The target is a bacterial SRPBCC family protein.

Target sequence: MKAEAEIDIAAVKEIVWESITDIEGSKDFISGIKDIEVLEKPADSFAGFKWRETRTMFGKEATEIMWVTEAEKNKYYKTRAESHGAIYRTIVSIEEIKDGCTLRMEFESEAVSFAGRLMNLLFGGIMVKSTRKMVMEDLEDIKKFVEGKVG

Starting minibinder sequence: MTKKEVRKLAEEVAREQLDLGHPGFYVVIGDEGSDEEQFNRAADELEAALQRKLKRLEKAAAAQ

Backbone model:
């Protein structure tokens, strides 16, 4: 399953980067996040940063352990999680545009089991649509926070 | 597949997805009710979806 969304933010890439890499602080401005617990924070690298993220969906808490697998300052970072019978990968990227930046999130999940693949076959369209909505809500929260900082 | 076999498969998938707590699963069935109510709803939804998919495949094969 793949879902992606993007949003334009009226801020320079350095400010956007500072905000999207403040994983622990994101629980204060991303409305979908209930809690962040930092598990590992490398001294000189964003790659290897690892956290437990809790979200509330439909009145239930969902908890995932995530880590940064690759990062290039002011450009992008990639994350991975393995839980709930799936492998999750995300790319968070910044592209400069004439009046700010485009912040893009690409989300991918891969089912490990036959049952998970069958769910994707039968209901994948509904799950993609719901996932894109959640991604877009996160992007809107980030935009509001970042633009509030600069203006 | 027989109706009994389709139901058995639907129940196996529903059980696995509930045990895993897969977020996409709750998008499909909702999070209302007890664990038993969620399982029954999930098995019903999966069975219905499987039956529709199998019927489409049978029609496609007969048109060959």
């Amino acid at each position: 399953m793949k879902a992606e969304a993007e949003i334009d933010i009226a801020a320079v890439k350095e400010i956007v980067w500072e905000s999207i890499t403040d994983i622990e602080g994101s629980k204060d401005f991303i409305s979908g996040i209930k809690d962040i617990e930092v598990l590992e924070k490398p001294a000189d690298s964003f790659a290897g940063f690892k956290w437990r993220e809790t979200r509330t969906m439909f009145g239930k808490e969902a908890t995932e352990i995530m880590w940064v697998t690759e990062a290039e300052k002011n450009k992008y970072y990639k994350t991975r999680a393995e839980s709930h019978g799936a492998i999750y990968r995300t790319i968070v990227s910044i592209e400069e545009i004439k009046d700010g930046c485009t912040l893009r999130m690409e989300f991918e999940s891969e089912a490990v089991s036959f049952a998970g693949r069958l769910m994707n076959l039968l209901f994948g369209g509904i799950m993609v649509k719901s996932t894109r909505k959640m991604v877009m809500e996160d992007l809107e929260d980030i935009k509001k926070f970042v633009e509030g900082k600069v203006g | 597949m027989t109706k009994k076999e389709v139901r058995k498969l639907a129940e196996e998938v529903a059980r696995e997805q509930l045990d895993l707590g897969h977020p996409g699963f709750y998008v499909v069935i909702g999070d209302e009710g007890s664990d038993e109510e969620q399982f029954n709803r999930a098995a019903d939804e999966l069975e219905a979806a499987l039956q529709r998919k199998l019927k489409r495949l049978e029609k496609a094969a007969a048109a060959q």

All structures and binding outcomes here are computed predictions, and none has been measured.

The first design makes the swap L50I in the binder's third helix, where Leu50 rests against the target's Leu118 and Leu122. The variant shows essentially unchanged predicted binding. Ile50 only grazes those leucines, which suggests that close contact here is not essential. The starting sequence remains the template, meaning the best design so far, on which each new swap is made.

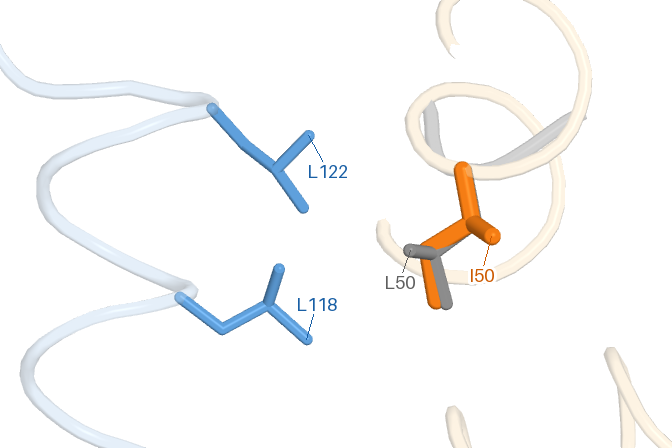
The L50I swap, with the old side chain in gray, the new one in orange and the target's Leu118 and Leu122 in blue. These views use one predicted model apiece and draw its polar contacts as dashes; the text goes by what most predictions agree on, which may be fewer bonds.

In the binder's first helix, E16V replaces a glutamate that hydrogen-bonds to target Ser113 and lies against Ala115. Once it is introduced, the predicted interaction weakens. The variant cannot be placed reliably on the target, so its contacts are unknown. Valine may lack the reach or polarity this spot needs, and the template keeps Glu16.

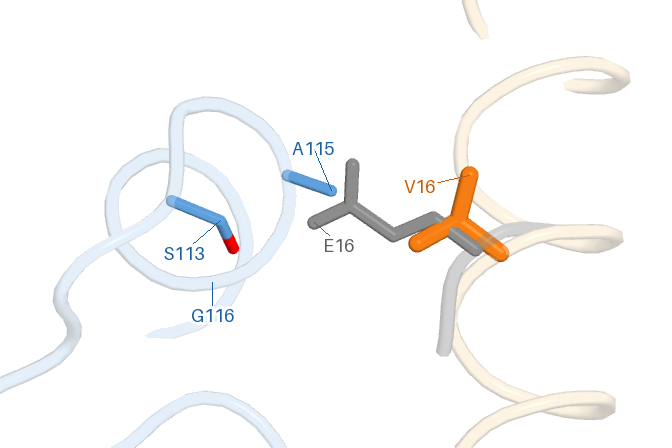
E16V beside the target's Ser113, Ala115 and Gly116.

D31A shortens a binder loop residue that touches the target's Phe58 and Lys60. According to the prediction, it makes the binder better at holding the target. Ala31 sits against target Gly59 and Lys60. The aspartate shows no salt bridge to that lysine, so a small neutral group may fit here without the cost of partly burying a charge. This design becomes the template.

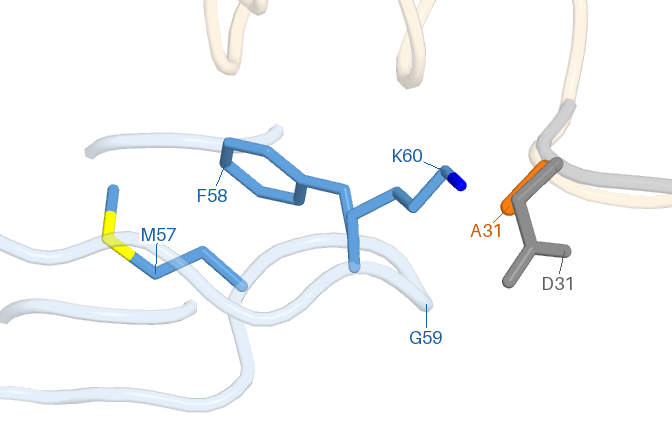
D31A with the target's Met57, Phe58, Gly59 and Lys60.

Q17A trims a glutamine in the binder's first helix that leans on target Met119. The variant is expected to bind about as strongly as the template. Ala17 just brushes target Ala115, and binder Val13 shifts from target Met119 to Phe114 and Leu118. Binder Leu9 loses target Leu118, and binder Glu16 loses its hydrogen bond to target Ser113. The gains may offset the losses, and the swap is not kept.

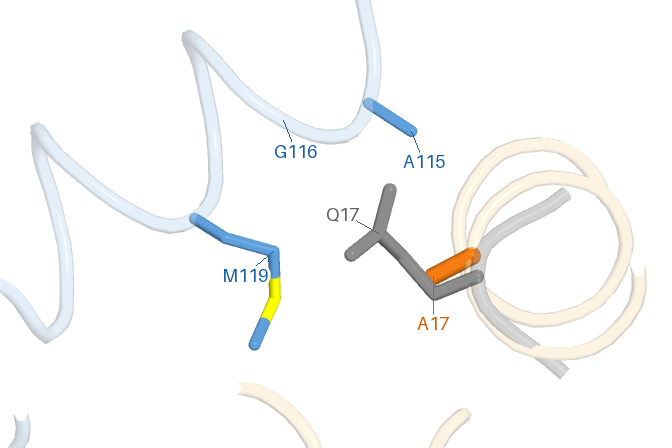
Q17A near the target's Ala115, Gly116 and Met119.

L20H changes the end of the same helix, where binder Leu20 touches the target's His84 and Gly85 and makes a backbone hydrogen bond to His84. For this variant, predicted affinity stays about level with the template. His20 keeps only the contact with target His84, without the hydrogen bond, so the lost interactions seem to matter little. The template is unchanged.

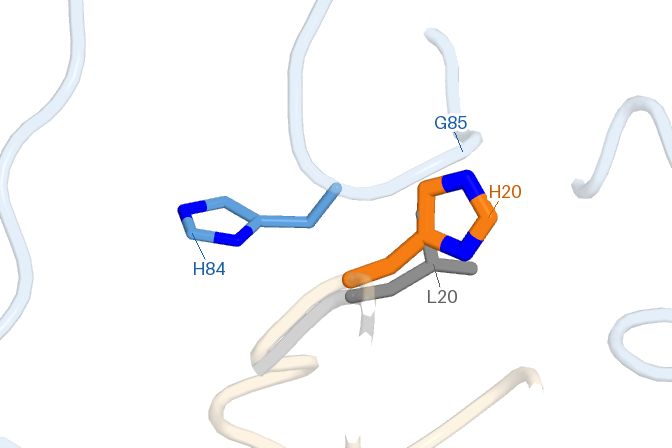
L20H next to the target's His84 and Gly85.

L20Q puts a flexible polar side chain in place of that leucine, beside the same target loop. Judged against the template, it confers no real change in predicted binding. Gln20, like the histidine, touches only target His84. The position apparently does not need a hydrophobic side chain, but with nothing gained, Leu20 stays.

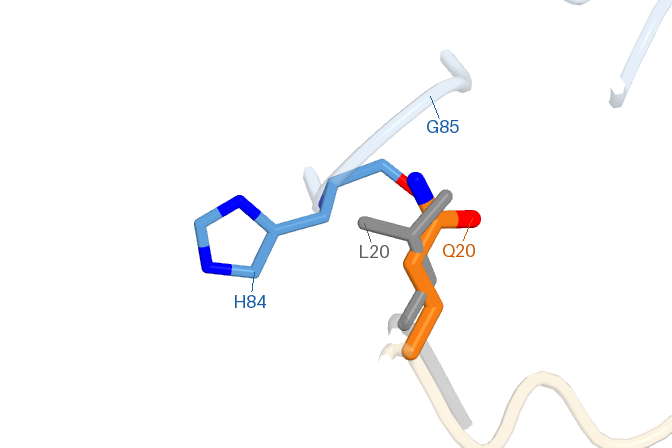
L20Q with the target's His84 and Gly85.

E16L exchanges the binder glutamate that meets target Ser113 and Ala115 for leucine. The variant shows reduced predicted binding and is set aside. No dependable bound arrangement emerges. Leucine is longer than valine and better suited to a helix, so their shared lack of polarity or charge is the likelier problem. The hydrogen bond may not be the whole explanation, since Q17A loses it at no evident cost.

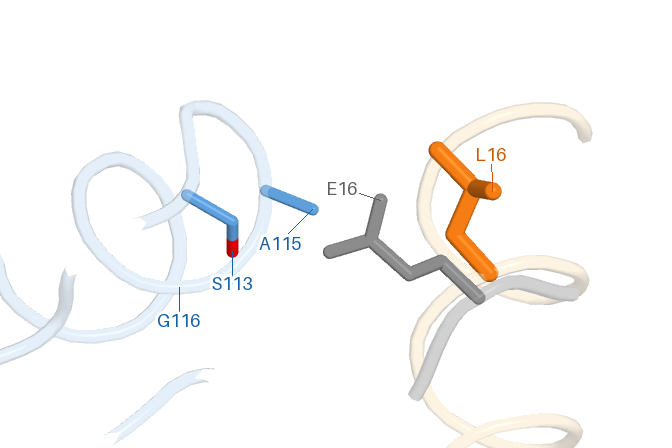
E16L alongside the target's Ser113, Ala115 and Gly116.

In the binder's second helix, F25I replaces a phenylalanine that makes only glancing contact with target Met119 in the template. Once it is introduced, the modelled interaction strengthens greatly. Ile25 settles against Met119, and the backbone of binder Gly21 gains a hydrogen bond to target His84. The compact, branched side chain probably fits the methionine better than the ring does and lets the nearby binder loop seat more closely. This design, carrying D31A and F25I, becomes the template.

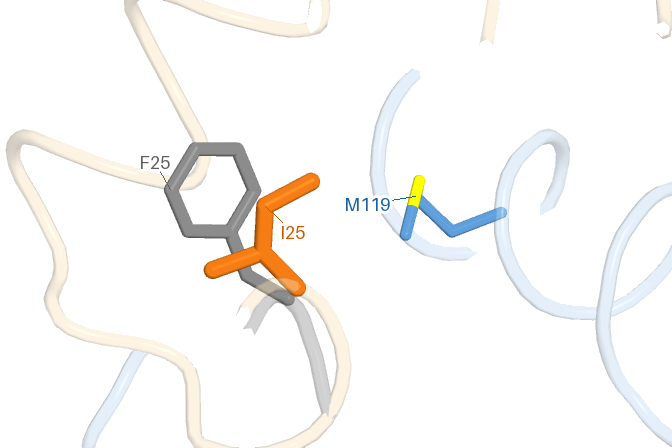
F25I beside the target's Met119.

L46F enlarges a leucine in the binder's third helix that contacts the target's Met119 and Phe123. According to the prediction, it makes the binder much worse at holding the target. Phe46 touches the same two residues, but binder Val13 loses its contact with Met119. Several binder side chains gather around that methionine, and the ring may upset their fit, though the contacts alone hardly explain so large a drop. Leu46 stays.

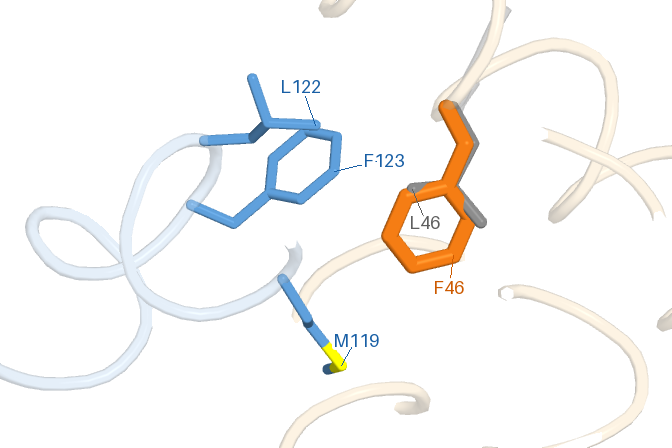
L46F among the target's Met119, Leu122 and Phe123.

Farther along that helix, K53Y replaces a lysine lying across the target's Leu121 and Leu122. The variant is predicted to bind about as strongly as the template. Tyr53 meets the same pair, so its ring probably does what the lysine's hydrocarbon stretch already does. The swap is not carried forward.

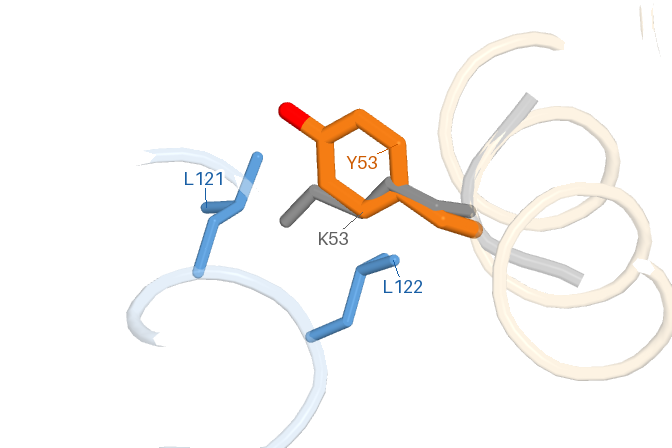
K53Y with the target's Leu121 and Leu122.

K53M offers those two target leucines an uncharged chain of roughly the lysine's shape. For this variant, computed affinity stays about level with the template. Met53 also touches both, which suggests that the positive charge neither helps nor hinders much. The template keeps Lys53.

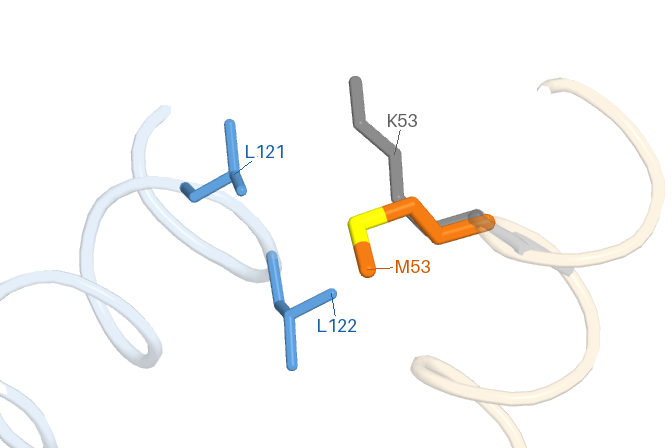
K53M next to the target's Leu121 and Leu122.

Q17F puts an aromatic ring in place of the binder glutamine that rests on target Met119. Judged against the template, it confers sharply diminished predicted binding. Phe17 reaches the target's Ala115, Gly116 and Met119. Elsewhere, binder Val13 moves from target Met119 to Leu118, binder His22 gains a hydrogen bond to target Tyr88, and binder Pro23 meets target Ala62. Binder Leu9 loses target Leu118, and binder Glu16 loses its bond to target Ser113. Q17A tolerates the same losses, so the likelier cause is the ring's bulk pushing the binder into a poorer fit despite the added contacts. Gln17 stays.

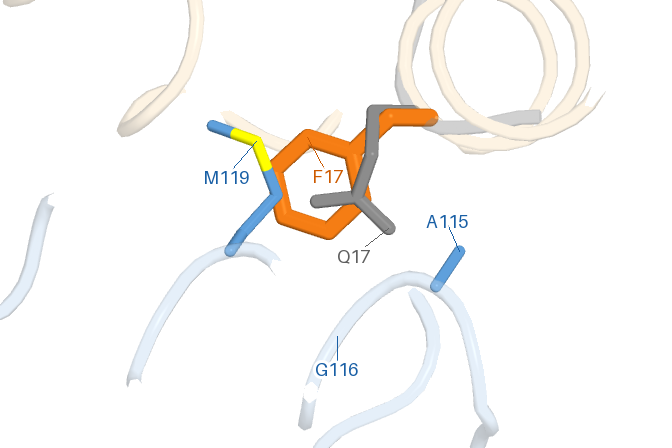
Q17F beside the target's Ala115, Gly116 and Met119.

P23H alters the start of the binder's second helix, where Pro23 nestles among the target's Met57, Phe58 and His84. The variant shows greatly reduced predicted binding. Its position on the target is too uncertain to assign contacts. Histidine may be too large for this space, and it gives up the backbone rigidity that proline provides. The template keeps Pro23.

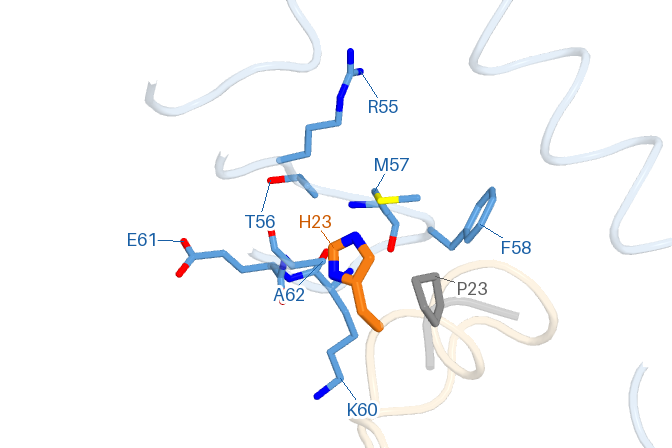
P23H laid onto the template's pose, with target residues including Met57, Phe58, Lys60 and Ala62.

L50F brings a ring to the binder position where leucine meets the target's Leu118 and Leu122. Once it is introduced, the predicted interaction weakens severely. Phe50 only skims Leu122 and no longer reaches Leu118. Isoleucine also loosens these contacts, without penalty, so the trouble probably lies in accommodating a large, rigid side chain. Leu50 is retained.

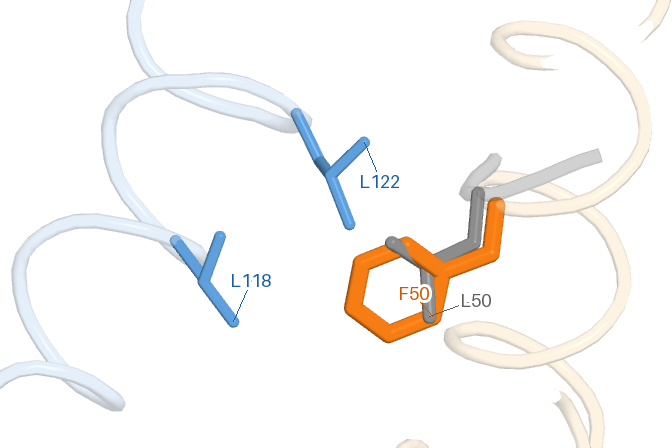
L50F with the target's Leu118 and Leu122.

In the loop between the binder's first two helices, H22S replaces a histidine that lies against target His84. According to the prediction, it makes the binder better at holding the target. Ser22 forms a hydrogen bond to the backbone of His84. A short hydroxyl side chain probably suits this close approach of two loops better than a bulky ring does. The swap joins D31A and F25I in the template.

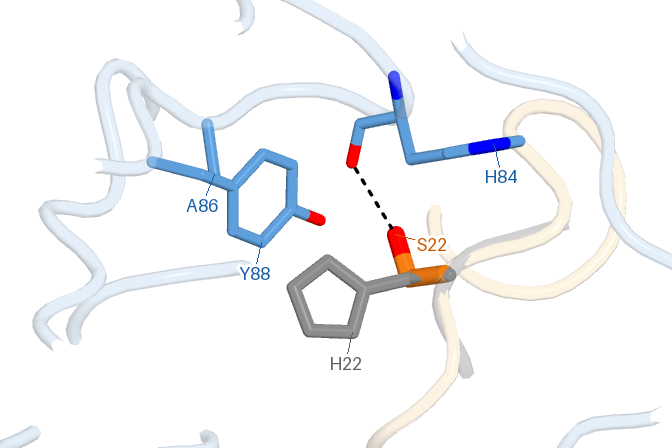
H22S near the target's His84, Ala86 and Tyr88.

P23L substitutes leucine for the binder proline that contacts the target's Met57, Phe58 and His84. The variant is expected to bind far less strongly than the template. As with histidine, no trustworthy placement on the target results. Since both a polar and a hydrophobic replacement fare badly, proline's compact shape or constrained backbone is probably what counts. Pro23 stays.

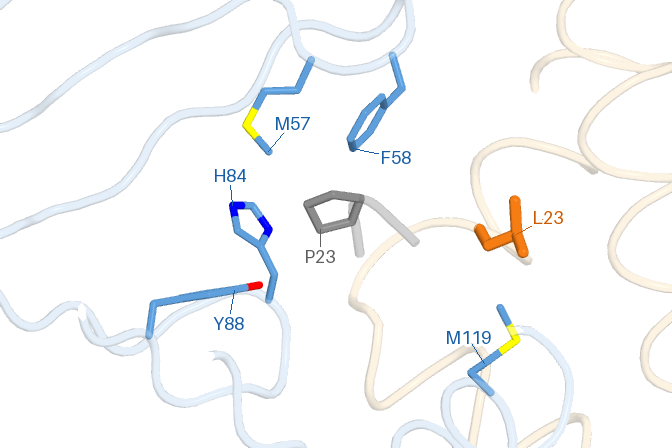
P23L superimposed on the template's pose, with the target's Met57, Phe58, His84, Tyr88 and Met119.

K53R keeps the positive charge of the binder lysine that lies over the target's Leu121 and Leu122. For this variant, predicted affinity stays about level with the template. Arg53 touches both leucines, as tyrosine and methionine do, so a long side chain with some nonpolar surface seems sufficient. The swap is not kept.

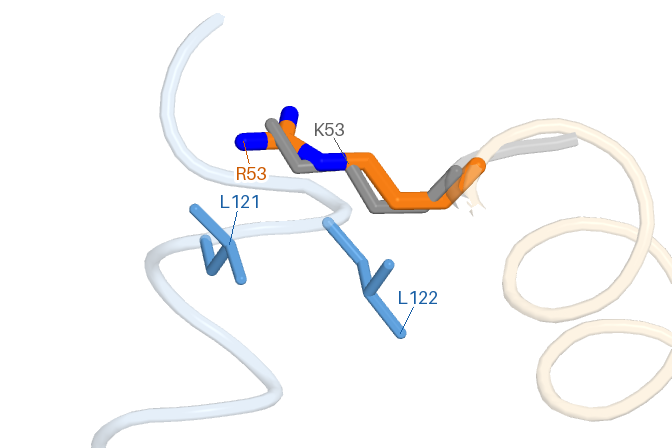
K53R beside the target's Leu121 and Leu122.

The best design overall carries H22S, F25I and D31A. It is predicted to bind far better than the starting design, and its interface is modelled with confidence.

Final sequence: MTKKEVRKLAEEVAREQLDLGSPGIYVVIGAEGSDEEQFNRAADELEAALQRKLKRLEKAAAAQ

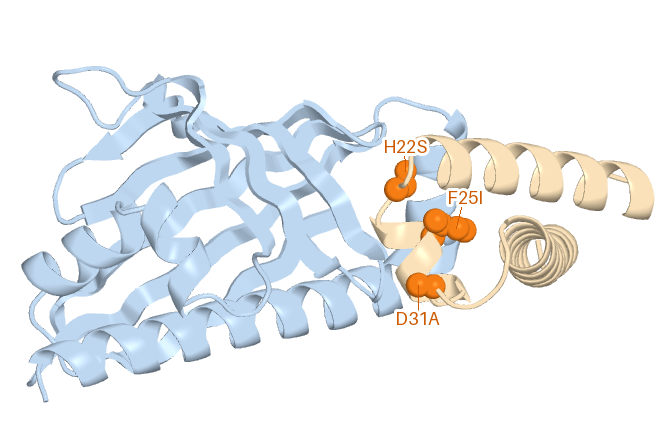
The whole final complex, with the target in pale blue, the binder in pale orange and the side chains changed by H22S, F25I and D31A as orange spheres.

The predictions favor a binder that covers the target's hydrophobic helical surface, from Ala115 to Phe123, mainly with modest aliphatic side chains. Binder Val13, Ile25 and Leu46 surround target Met119 together with binder Gln17, while binder Leu9, Val28, Ala49 and Leu50 cover the target's Leu118, Leu122 and Phe123. Aromatic bulk is best avoided in this core: phenylalanine fares much worse than the retained residue at binder positions 17, 25, 46 and 50.

Near the target's loops, the predictions favor small residues. Serine at binder position 22 bonds to the backbone of target His84, a residue that the backbones of binder Leu20 and Gly21 also engage, and alanine at binder position 31 fits against target Gly59. Binder Pro23 is preferred to either larger replacement, and Glu16, facing target Ser113, to either hydrophobic one. Binder Tyr26 touches target Lys60, and binder Val27 spans the target's Phe58, Ile126, Met127 and Ser130, though no swap tests either. Binder positions 20 and 53 accept every replacement tried, and position 17 accepts alanine, so these offer room for variation with little expected change in binding.